Editing a nanobody against a NicS-type repressor protein

The target was an HTH-type transcriptional repressor NicS C-terminal domain-containing protein from Hyphomonadaceae.

Target sequence: MFEVLDKAIDLDTAGVPPIDGLEGFKDLLRRYIRHCAANPDHARIMVSEAMIGGERLQWIVDNFLIPRRDAIAQRLVRASTLEQLPDLNPLSFLYITTSVCQMPFVLAHEVQALFGIDVRKPEIVDAHIESVLNLFFQYRAD

Starting nanobody, numbered sequentially along the chain: EVQLVESGGGVVQPGGSLRLSCVASRIDFDNAYLAWYRQTPGNQRDWLATIFTNDSALYADSVKGRFTVSRDNAKNTVYLQMNSLRPEDTALYYCRDQFHEYWGQGTLVTVSS

Backbone model:
Amino acid sequence: MFEVLDKAIDLDTAGVPPIDGLEGFKDLLRRYIRHCAANPDHARIMVSEAMIGGERLQWIVDNFLIPRRDAIAQRLVRASTLEQLPDLNPLSFLYITTSVCQMPFVLAHEVQALFGIDVRKPEIVDAHIESVLNLFFQYRAD
Amino acid sequence: EVQLVESGGGVVQPGGSLRLSCVASRIDFDNAYLAWYRQTPGNQRDWLATIFTNDSALYADSVKGRFTVSRDNAKNTVYLQMNSLRPEDTALYYCRDQFHEYWGQGTLVTVSS
């Protein structure tokens, strides 16, 4: 389960920072949303353990998240300090970003039951990607 | 109860250098991500630099190459070395715990000819 978080989208760009300016962050969001759509069970497990807050979560934190914390923080600081984005607290930025990327697919059964929509269909995934990009980067001077 | 206390501000000529310090108390300093910001009147605080627990750092483009952030965990202190100062660097300088809403009171830097 943790190996999904370790996948190259977030951590392994062979010595190149994962977010390289505005276009790099857009590309990261596209890749991450597609990853979440294809592999929802990992995020479901992680969210469940995070909600419970038990010994399994502490083990994940100690053995997987803490050793990667500086790399994650560096990525968050790079993204949250882009001049084209609102000035966001990096912790808030982390959870805003992960929630918009993960939650429709984590909750896909609810969406199906309420609206009859399969959120994992490619056209729905693409529409969600565009909505997320518009939310983050539709900045208008009024 | 968390305190971040900046010092080292002052008046300096263009092209000069200044070193700011920020002493932190009642935080887990060794695991904190410390950042420097600055603010001019009527404007939002601008991010300048962040130092990570492995001593790597990120810088805003406006100060890259002129400013250097460093930390001394034994003294619970983060530093900002400012070189090649310009009049536009005149501002109130703050340190911050990057992932928390703990801010210092600021130290004033004035660069004037």
């Amino acid at each position: 389960m943790f190996e999904v978080l370790d996948k190259a989208i977030d951590l392994d760009t062979a010595g190149v920072p994962p977010i390289d300016g505005l276009e790099g962050f857009k590309d990261l969001l596209r890749r991450y949303i597609r990853h979440c759509a294809a592999n929802p069970d990992h995020a479901r497990i992680m969210v469940s353990e995070a909600m419970i807050g038990g010994e399994r979560l502490q083990w994940i934190v100690d053995n997987f998240l803490i050793p990667r914390r500086d790399a994650i923080a560096q990525r968050l600081v790079r993204a949250s300090t882009l001049e084209q984005l609102p000035d966001l607290n990096p912790l808030s930025f982390l959870y805003i970003t992960t929630s918009v990327c993960q939650m429709p697919f984590v909750l896909a059964h609810e969406v199906q039951a309420l609206f009859g929509i399969d959120v994992r269909k490619p056209e729905i995934v693409d529409a969600h990607i565009e909505s997320v990009l518009n939310l983050f980067f539709q900045y208008r001077a009024d | 109860e968390v305190q971040l206390v900046e010092s080292g501000g002052g008046v300096v000529q263009p092209g000069g250098s200044l070193r700011l310090s920020c002493v932190a108390s009642r935080i887990d300093f060794d695991n904190a991500y410390l950042a420097w910001y600055r603010q001019t009147p009527g404007n939002q605080r601008d991010w300048l630099a962040t130092i990570f627990t492995n001593d790597s750092a990120l810088y805003a483009d406006s100060v890259k190459g002129r400013f250097t952030v460093s930390r001394d965990n034994a003294k619970n202190t983060v530093y900002l070395q400012m070189n090649s100062l310009r009049p536009e660097d005149t501002a109130l300088y703050y340190c911050r715990d990057q992932f928390h809403e703990y801010w210092g009171q600021g130290t004033l830097v004035t660069v004037s000819s």

Every structure here, and every gain, loss or tie, was computed rather than measured.

The first trial made Thr53→Ile/Leu58→Ile/Glu101→Asn. In CDR2, Thr53 had hydrogen-bonded to target Asp70 and Leu58 had lain against target Gln74, Val77 and Arg78, while Glu101 in CDR3 had bonded to target Asn89. Computed binding went up, and the edits were kept. Ile53 retained only its backbone bond, Ile58 kept the same neighbors, and Asn101 made little contact. Binder Ser56 lost its bond to target Gln74, but binder Arg96 gained a salt bridge to target Asp87, which may have helped.

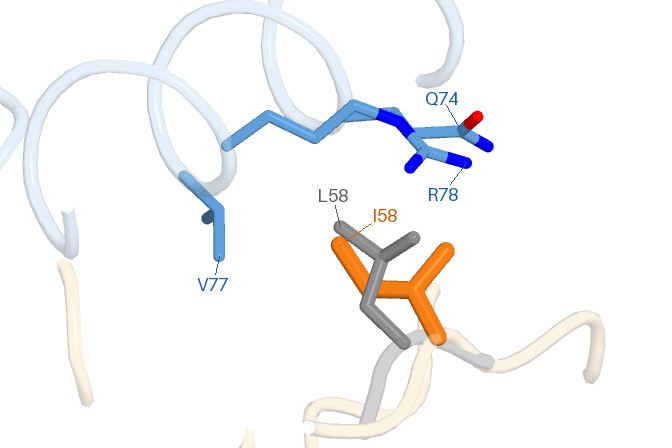
Leu58→Ile beside target Gln74, Val77 and Arg78, with the old side chain gray, the new one orange and target residues blue. These views use one predicted model apiece and draw its polar contacts as dashes; some don't hold up in repeat predictions, and the text doesn't count them.

Next came Phe52→Leu/Asn54→Ser in CDR2. Phe52 had covered target Ala73, Gln74 and Val77, and Asn54 had touched and hydrogen-bonded to target Asp70. The pair brought a predicted gain and was carried forward. Ser54 preserved the bonds with a shorter side chain, while Leu52 touched only target Gln74. These reduced contacts do not explain the gain.

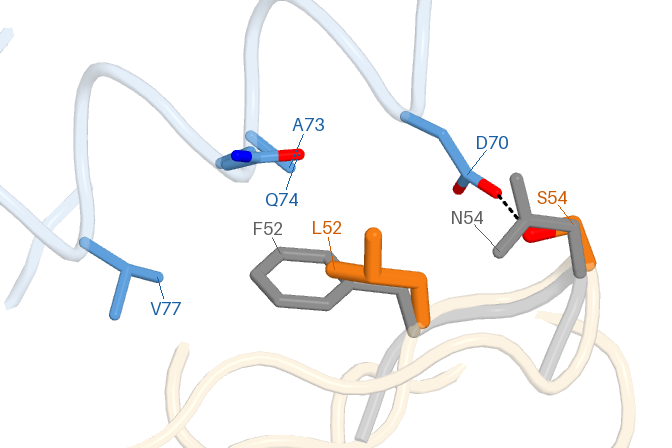
Phe52→Leu/Asn54→Ser with target Asp70, Ala73, Gln74 and Val77.

Tyr33→Val/Thr50→Met followed. Tyr33 in CDR1 had rested on target Asp70 and Ala73, bonding to Asp70 and the backbone of Arg69. Thr50 in CDR2 had touched target Val77. Computed binding fell sharply, and the nanobody could not be placed reliably. Valine lacks tyrosine's reach and hydroxyl, a plausible cause.

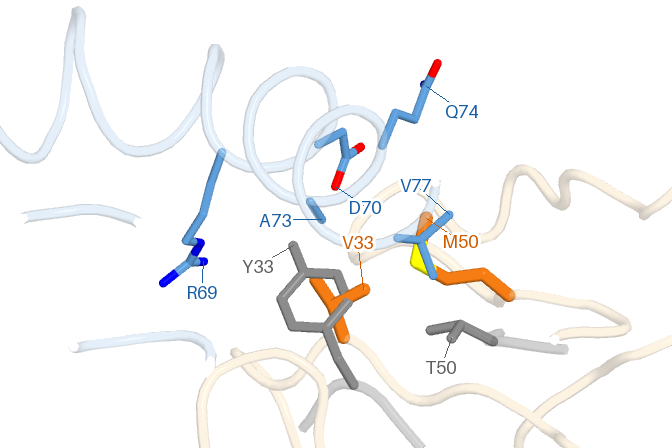
Tyr33→Val/Thr50→Met near target Arg69, Asp70, Ala73 and Val77.

Ile53→Tyr/Ile58→Phe/Asn101→Pro changed residues that had touched, respectively, target Arg69 and Asp70, the target's Gln74, Val77 and Arg78 patch, and just the edge of target Asn89. A large predicted loss followed, with no dependable model of the complex. The rings may have crowded the interface, or proline may have distorted CDR3.

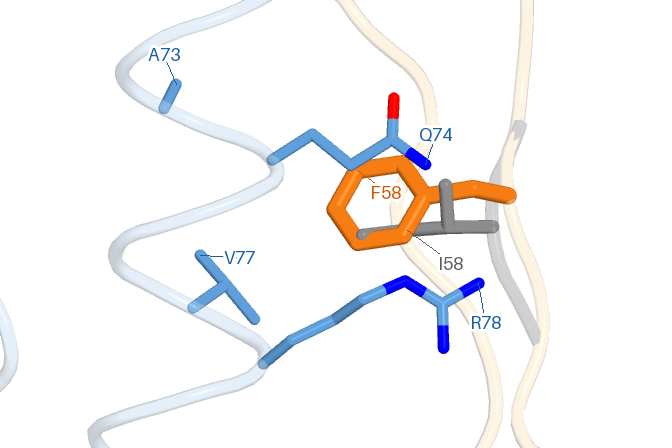
Ile58→Phe near target Gln74, Val77 and Arg78.

Thr50→Glu/Ile53→Arg put charges where the binder had contacted target Val77 and target Arg69 and Asp70. Computed binding dropped far below the best design so far, and the binding arrangement was uncertain. Burying glutamate against a valine would be costly, and the new arginine might have been repelled by target Arg69.

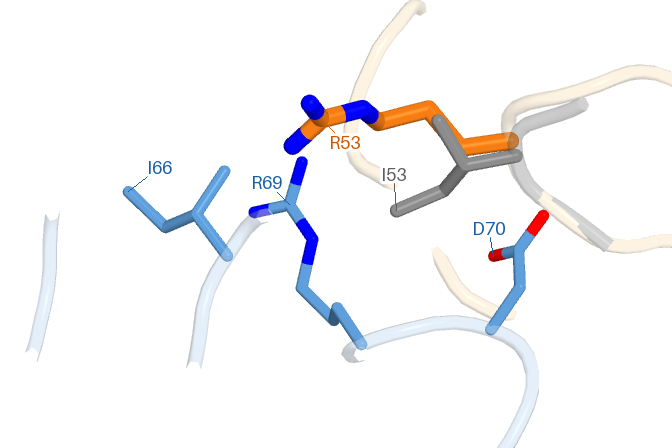
Ile53→Arg, overlaid on the earlier design's pose, with target Ile66, Arg69 and Asp70.

In Ile53→Val/Ile58→Arg, one edit shortened the side chain lying against target Arg69, and the other replaced the one against target Gln74, Val77 and Arg78. The predicted loss was again large, with no trustworthy placement. A positive charge beside target Arg78 seems the likelier culprit, although it was not tested alone.

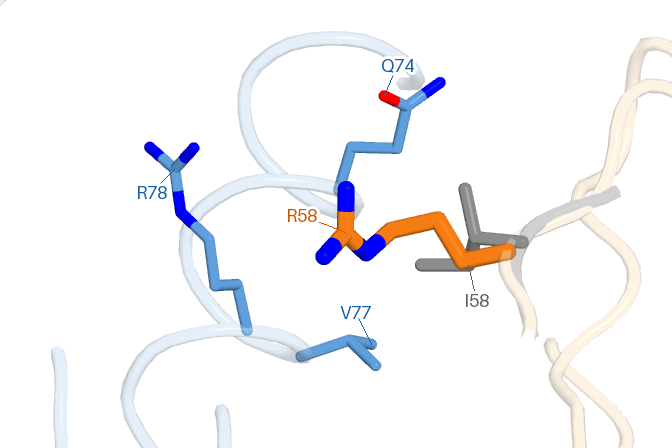
Ile58→Arg beside target Gln74, Val77 and Arg78.

Thr50→Met/Gln98→Phe altered two residues touching target Val77, with Gln98 in CDR3 also reaching target Pro90. Computed binding rose, and this became the best design so far. Met50 stayed on target Val77, while Phe98 spanned target Leu76, Val77 and Pro90. Nearby contacts shifted: binder Trp47 gained target Arg78, and binder Ile58 lost both Val77 and Arg78. Nonpolar side chains probably suited this greasy patch better than polar ones, though the credit belongs to the pair.

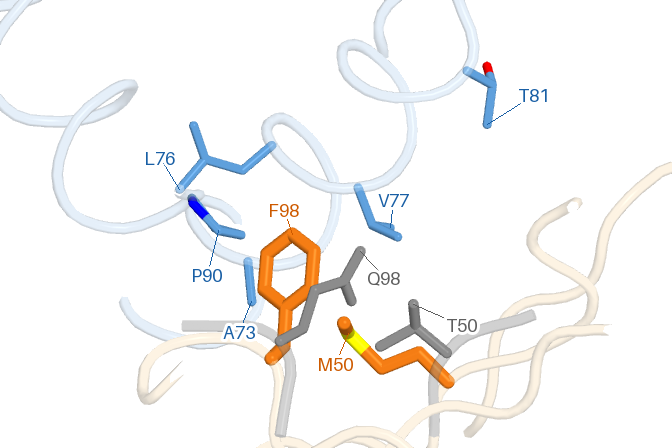
Thr50→Met/Gln98→Phe with target Leu76, Val77, Thr81 and Pro90.

The next trial was Tyr33→Val/Tyr59→Phe. Tyr33 had lain over target Arg69, Asp70 and Ala73 and bonded to Asp70, while Tyr59 in CDR2 had bonded through its backbone to target Arg78. The result was a steep predicted loss, leaving the complex poorly defined. Val33 had now accompanied large losses with different partners, pointing to the missing Tyr33.

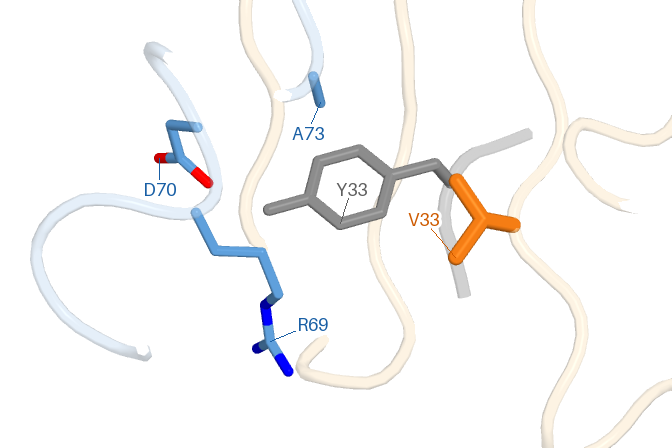
Tyr33→Val with target Arg69, Asp70 and Ala73.

Asn31→Asp/Phe98→Ser changed a CDR1 residue hydrogen-bonded to target Arg69 and the ring covering target Leu76, Val77 and Pro90. Computed binding went down heavily. Asp31 formed a salt bridge with target Arg69, but Ser98 only grazed the surface, and binder Tyr59 lost its backbone bond. The new charge pair apparently could not repay the lost hydrophobic cover.

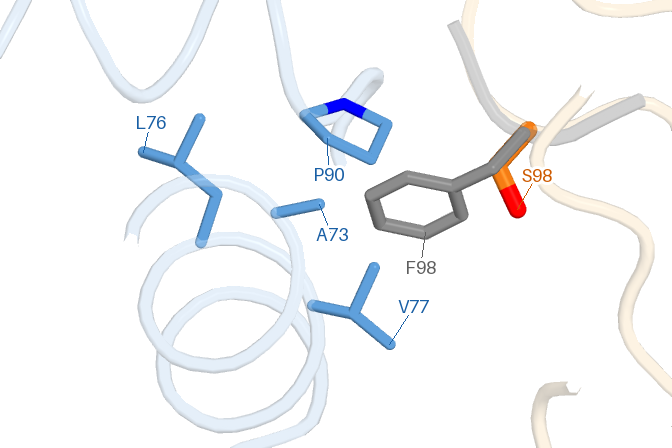
Phe98→Ser with target Ala73, Leu76, Val77 and Pro90.

Tyr59→Phe/Phe99→Trp edited the residue whose backbone bonded to target Arg78 and the CDR3 ring resting on target Ala73, Leu76 and Leu91. Computed binding stayed about level, and the edits were not kept. Trp99 additionally reached target Ile72, Pro90 and Leu94, while Phe59 lost its bond, so the effects may have canceled. Tolerance of Phe59 here also strengthened the case against Val33.

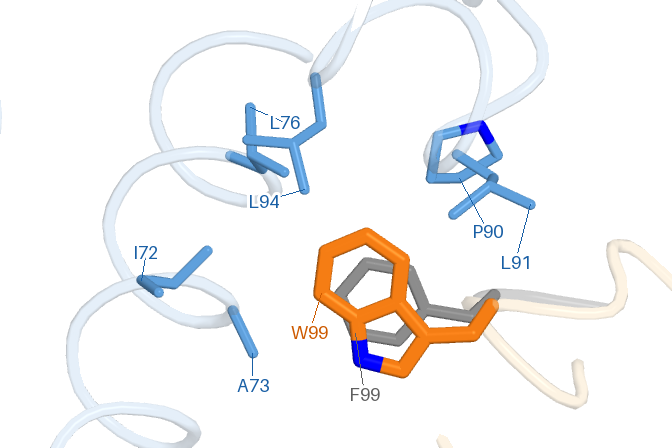
Phe99→Trp among target Ile72, Ala73, Leu76, Pro90, Leu91 and Leu94.

Then came Ile58→Leu/Phe98→Val/Asn101→Met. By now Ile58 touched only target Gln74, Phe98 covered target Leu76, Val77 and Pro90, and Asn101 lay against target Asn89 and Pro90. This gave a large predicted loss. Leu58 kept its contact, but Val98 reached only target Val77 and Met101 scarcely met target Asn89. Binder Arg96 also left target Pro90, so uncovering that proline may have been costly.

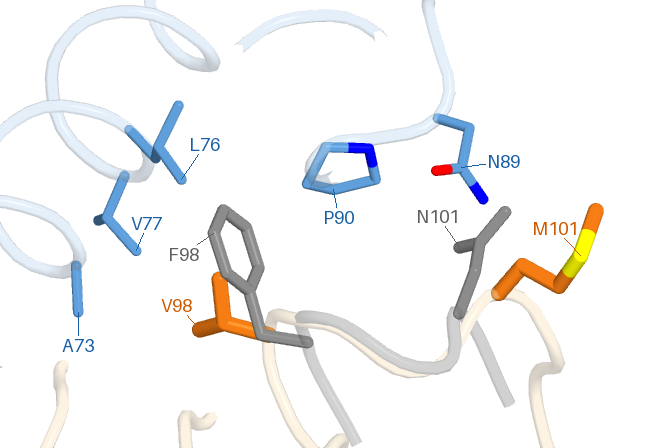
Phe98→Val/Asn101→Met with target Leu76, Val77, Asn89 and Pro90.

Leu52→Phe/Asn101→Asp replaced residues then touching target Asp70 and target Asn89 and Pro90, respectively. There was no clear predicted change, so the best design so far stood. Phe52 added contact with target Gln74, and Asp101 hydrogen-bonded to target Asn89 while staying on Pro90. Both positions seemed to allow some variety.

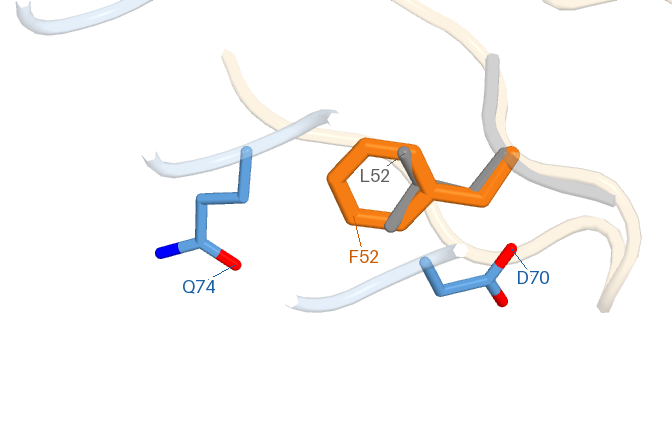
Leu52→Phe beside target Asp70 and Gln74.

Tyr33→Asp/Ser54→Arg/Phe98→Val changed two hydrogen-bond partners of target Asp70, along with the ring on target Leu76, Val77 and Pro90. Computed binding plunged, and no convincing complex emerged. Asp33 could have repelled target Asp70, and both aromatic contacts were removed at once, so several causes were possible.

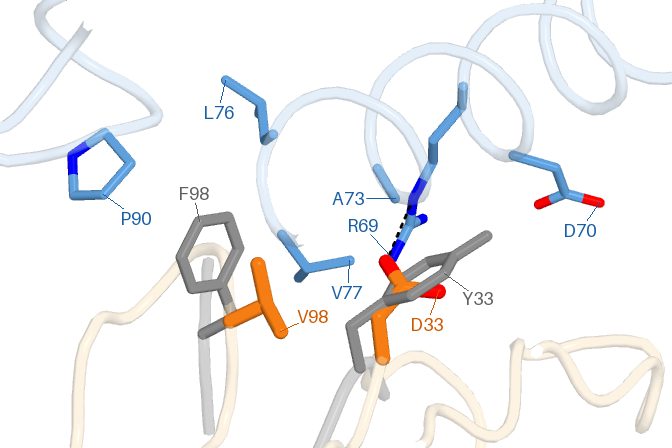
Tyr33→Asp/Phe98→Val with target Arg69, Asp70, Leu76, Val77 and Pro90.

Asn31→Asp/Ile53→Trp/Phe98→Ile involved residues that had bonded to target Arg69, bonded through the backbone to target Asp70, and covered target Leu76, Val77 and Pro90, respectively. Computed binding went down. Asp31 again formed its salt bridge, and Trp53 kept the backbone bond while reaching target Ile66 and Arg69. However, Ile98 missed target Leu76, and binder Phe99 lost target Leu91. Isoleucine perhaps replaced the ring only in part.

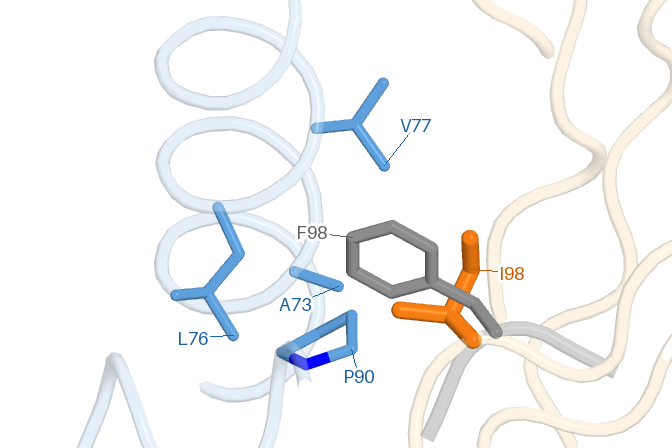
Phe98→Ile with target Ala73, Leu76, Val77 and Pro90.

Tyr33→Arg/Ile53→Phe/Phe99→Trp changed two residues bonded to target Asp70 and the ring on target Ala73, Leu76 and Leu91. The predicted loss was large, and the nanobody's position was unresolved. Since Trp99, and a big ring at position 53, had each fitted into earlier models, losing Tyr33 was the likeliest cause.

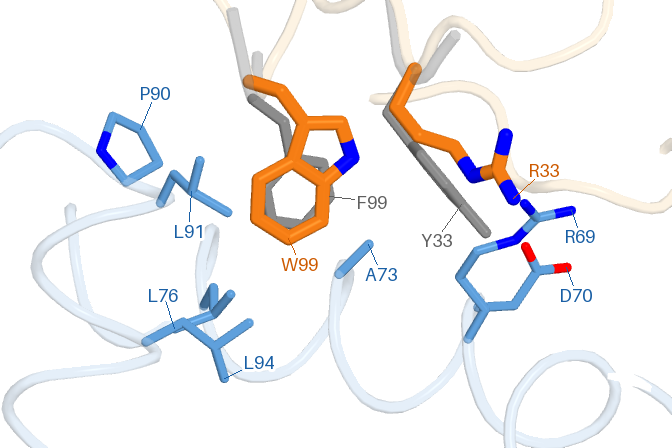
Tyr33→Arg/Phe99→Trp, overlaid on the earlier design's pose, with target Arg69, Asp70, Leu76 and Leu91.

The best design overall came from the seventh trial and carried Thr50→Met/Phe52→Leu/Thr53→Ile/Asn54→Ser/Leu58→Ile/Gln98→Phe/Glu101→Asn. Its computed binding was far above the starting design's, with moderate confidence in the modelled interface.

Final sequence: EVQLVESGGGVVQPGGSLRLSCVASRIDFDNAYLAWYRQTPGNQRDWLAMILISDSAIYADSVKGRFTVSRDNAKNTVYLQMNSLRPEDTALYYCRDFFHNYWGQGTLVTVSS

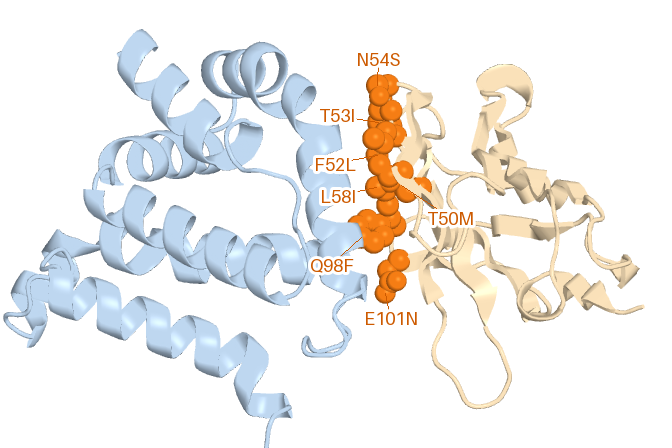
The whole final complex, with the target pale blue, the binder pale orange and side chains that differ from the start as orange spheres.

Against this target, the predictions favor a binder that pairs hydrogen bonds with hydrophobic cover. Target Arg69 and Asp70 take bonds from binder Asn31, Tyr33, Ser54 and the backbone of Ile53. Tyrosine at 33 appears especially important, since every variant lacking it suffered a large predicted loss. The target's nonpolar surface at Ala73, Leu76, Val77, Pro90 and Leu91 suits phenylalanine at binder position 98, an aromatic ring at 99, and Met50 beside framework Trp47. Binder position 52 accepts leucine or phenylalanine, and 101 accepts asparagine or aspartate. Although these edits were never tested singly, the predictions argue against smaller side chains at 98, charges at 50, 53 or 58, phenylalanine at 58 and proline at 101, and against counting on an added salt bridge to make up for lost packing.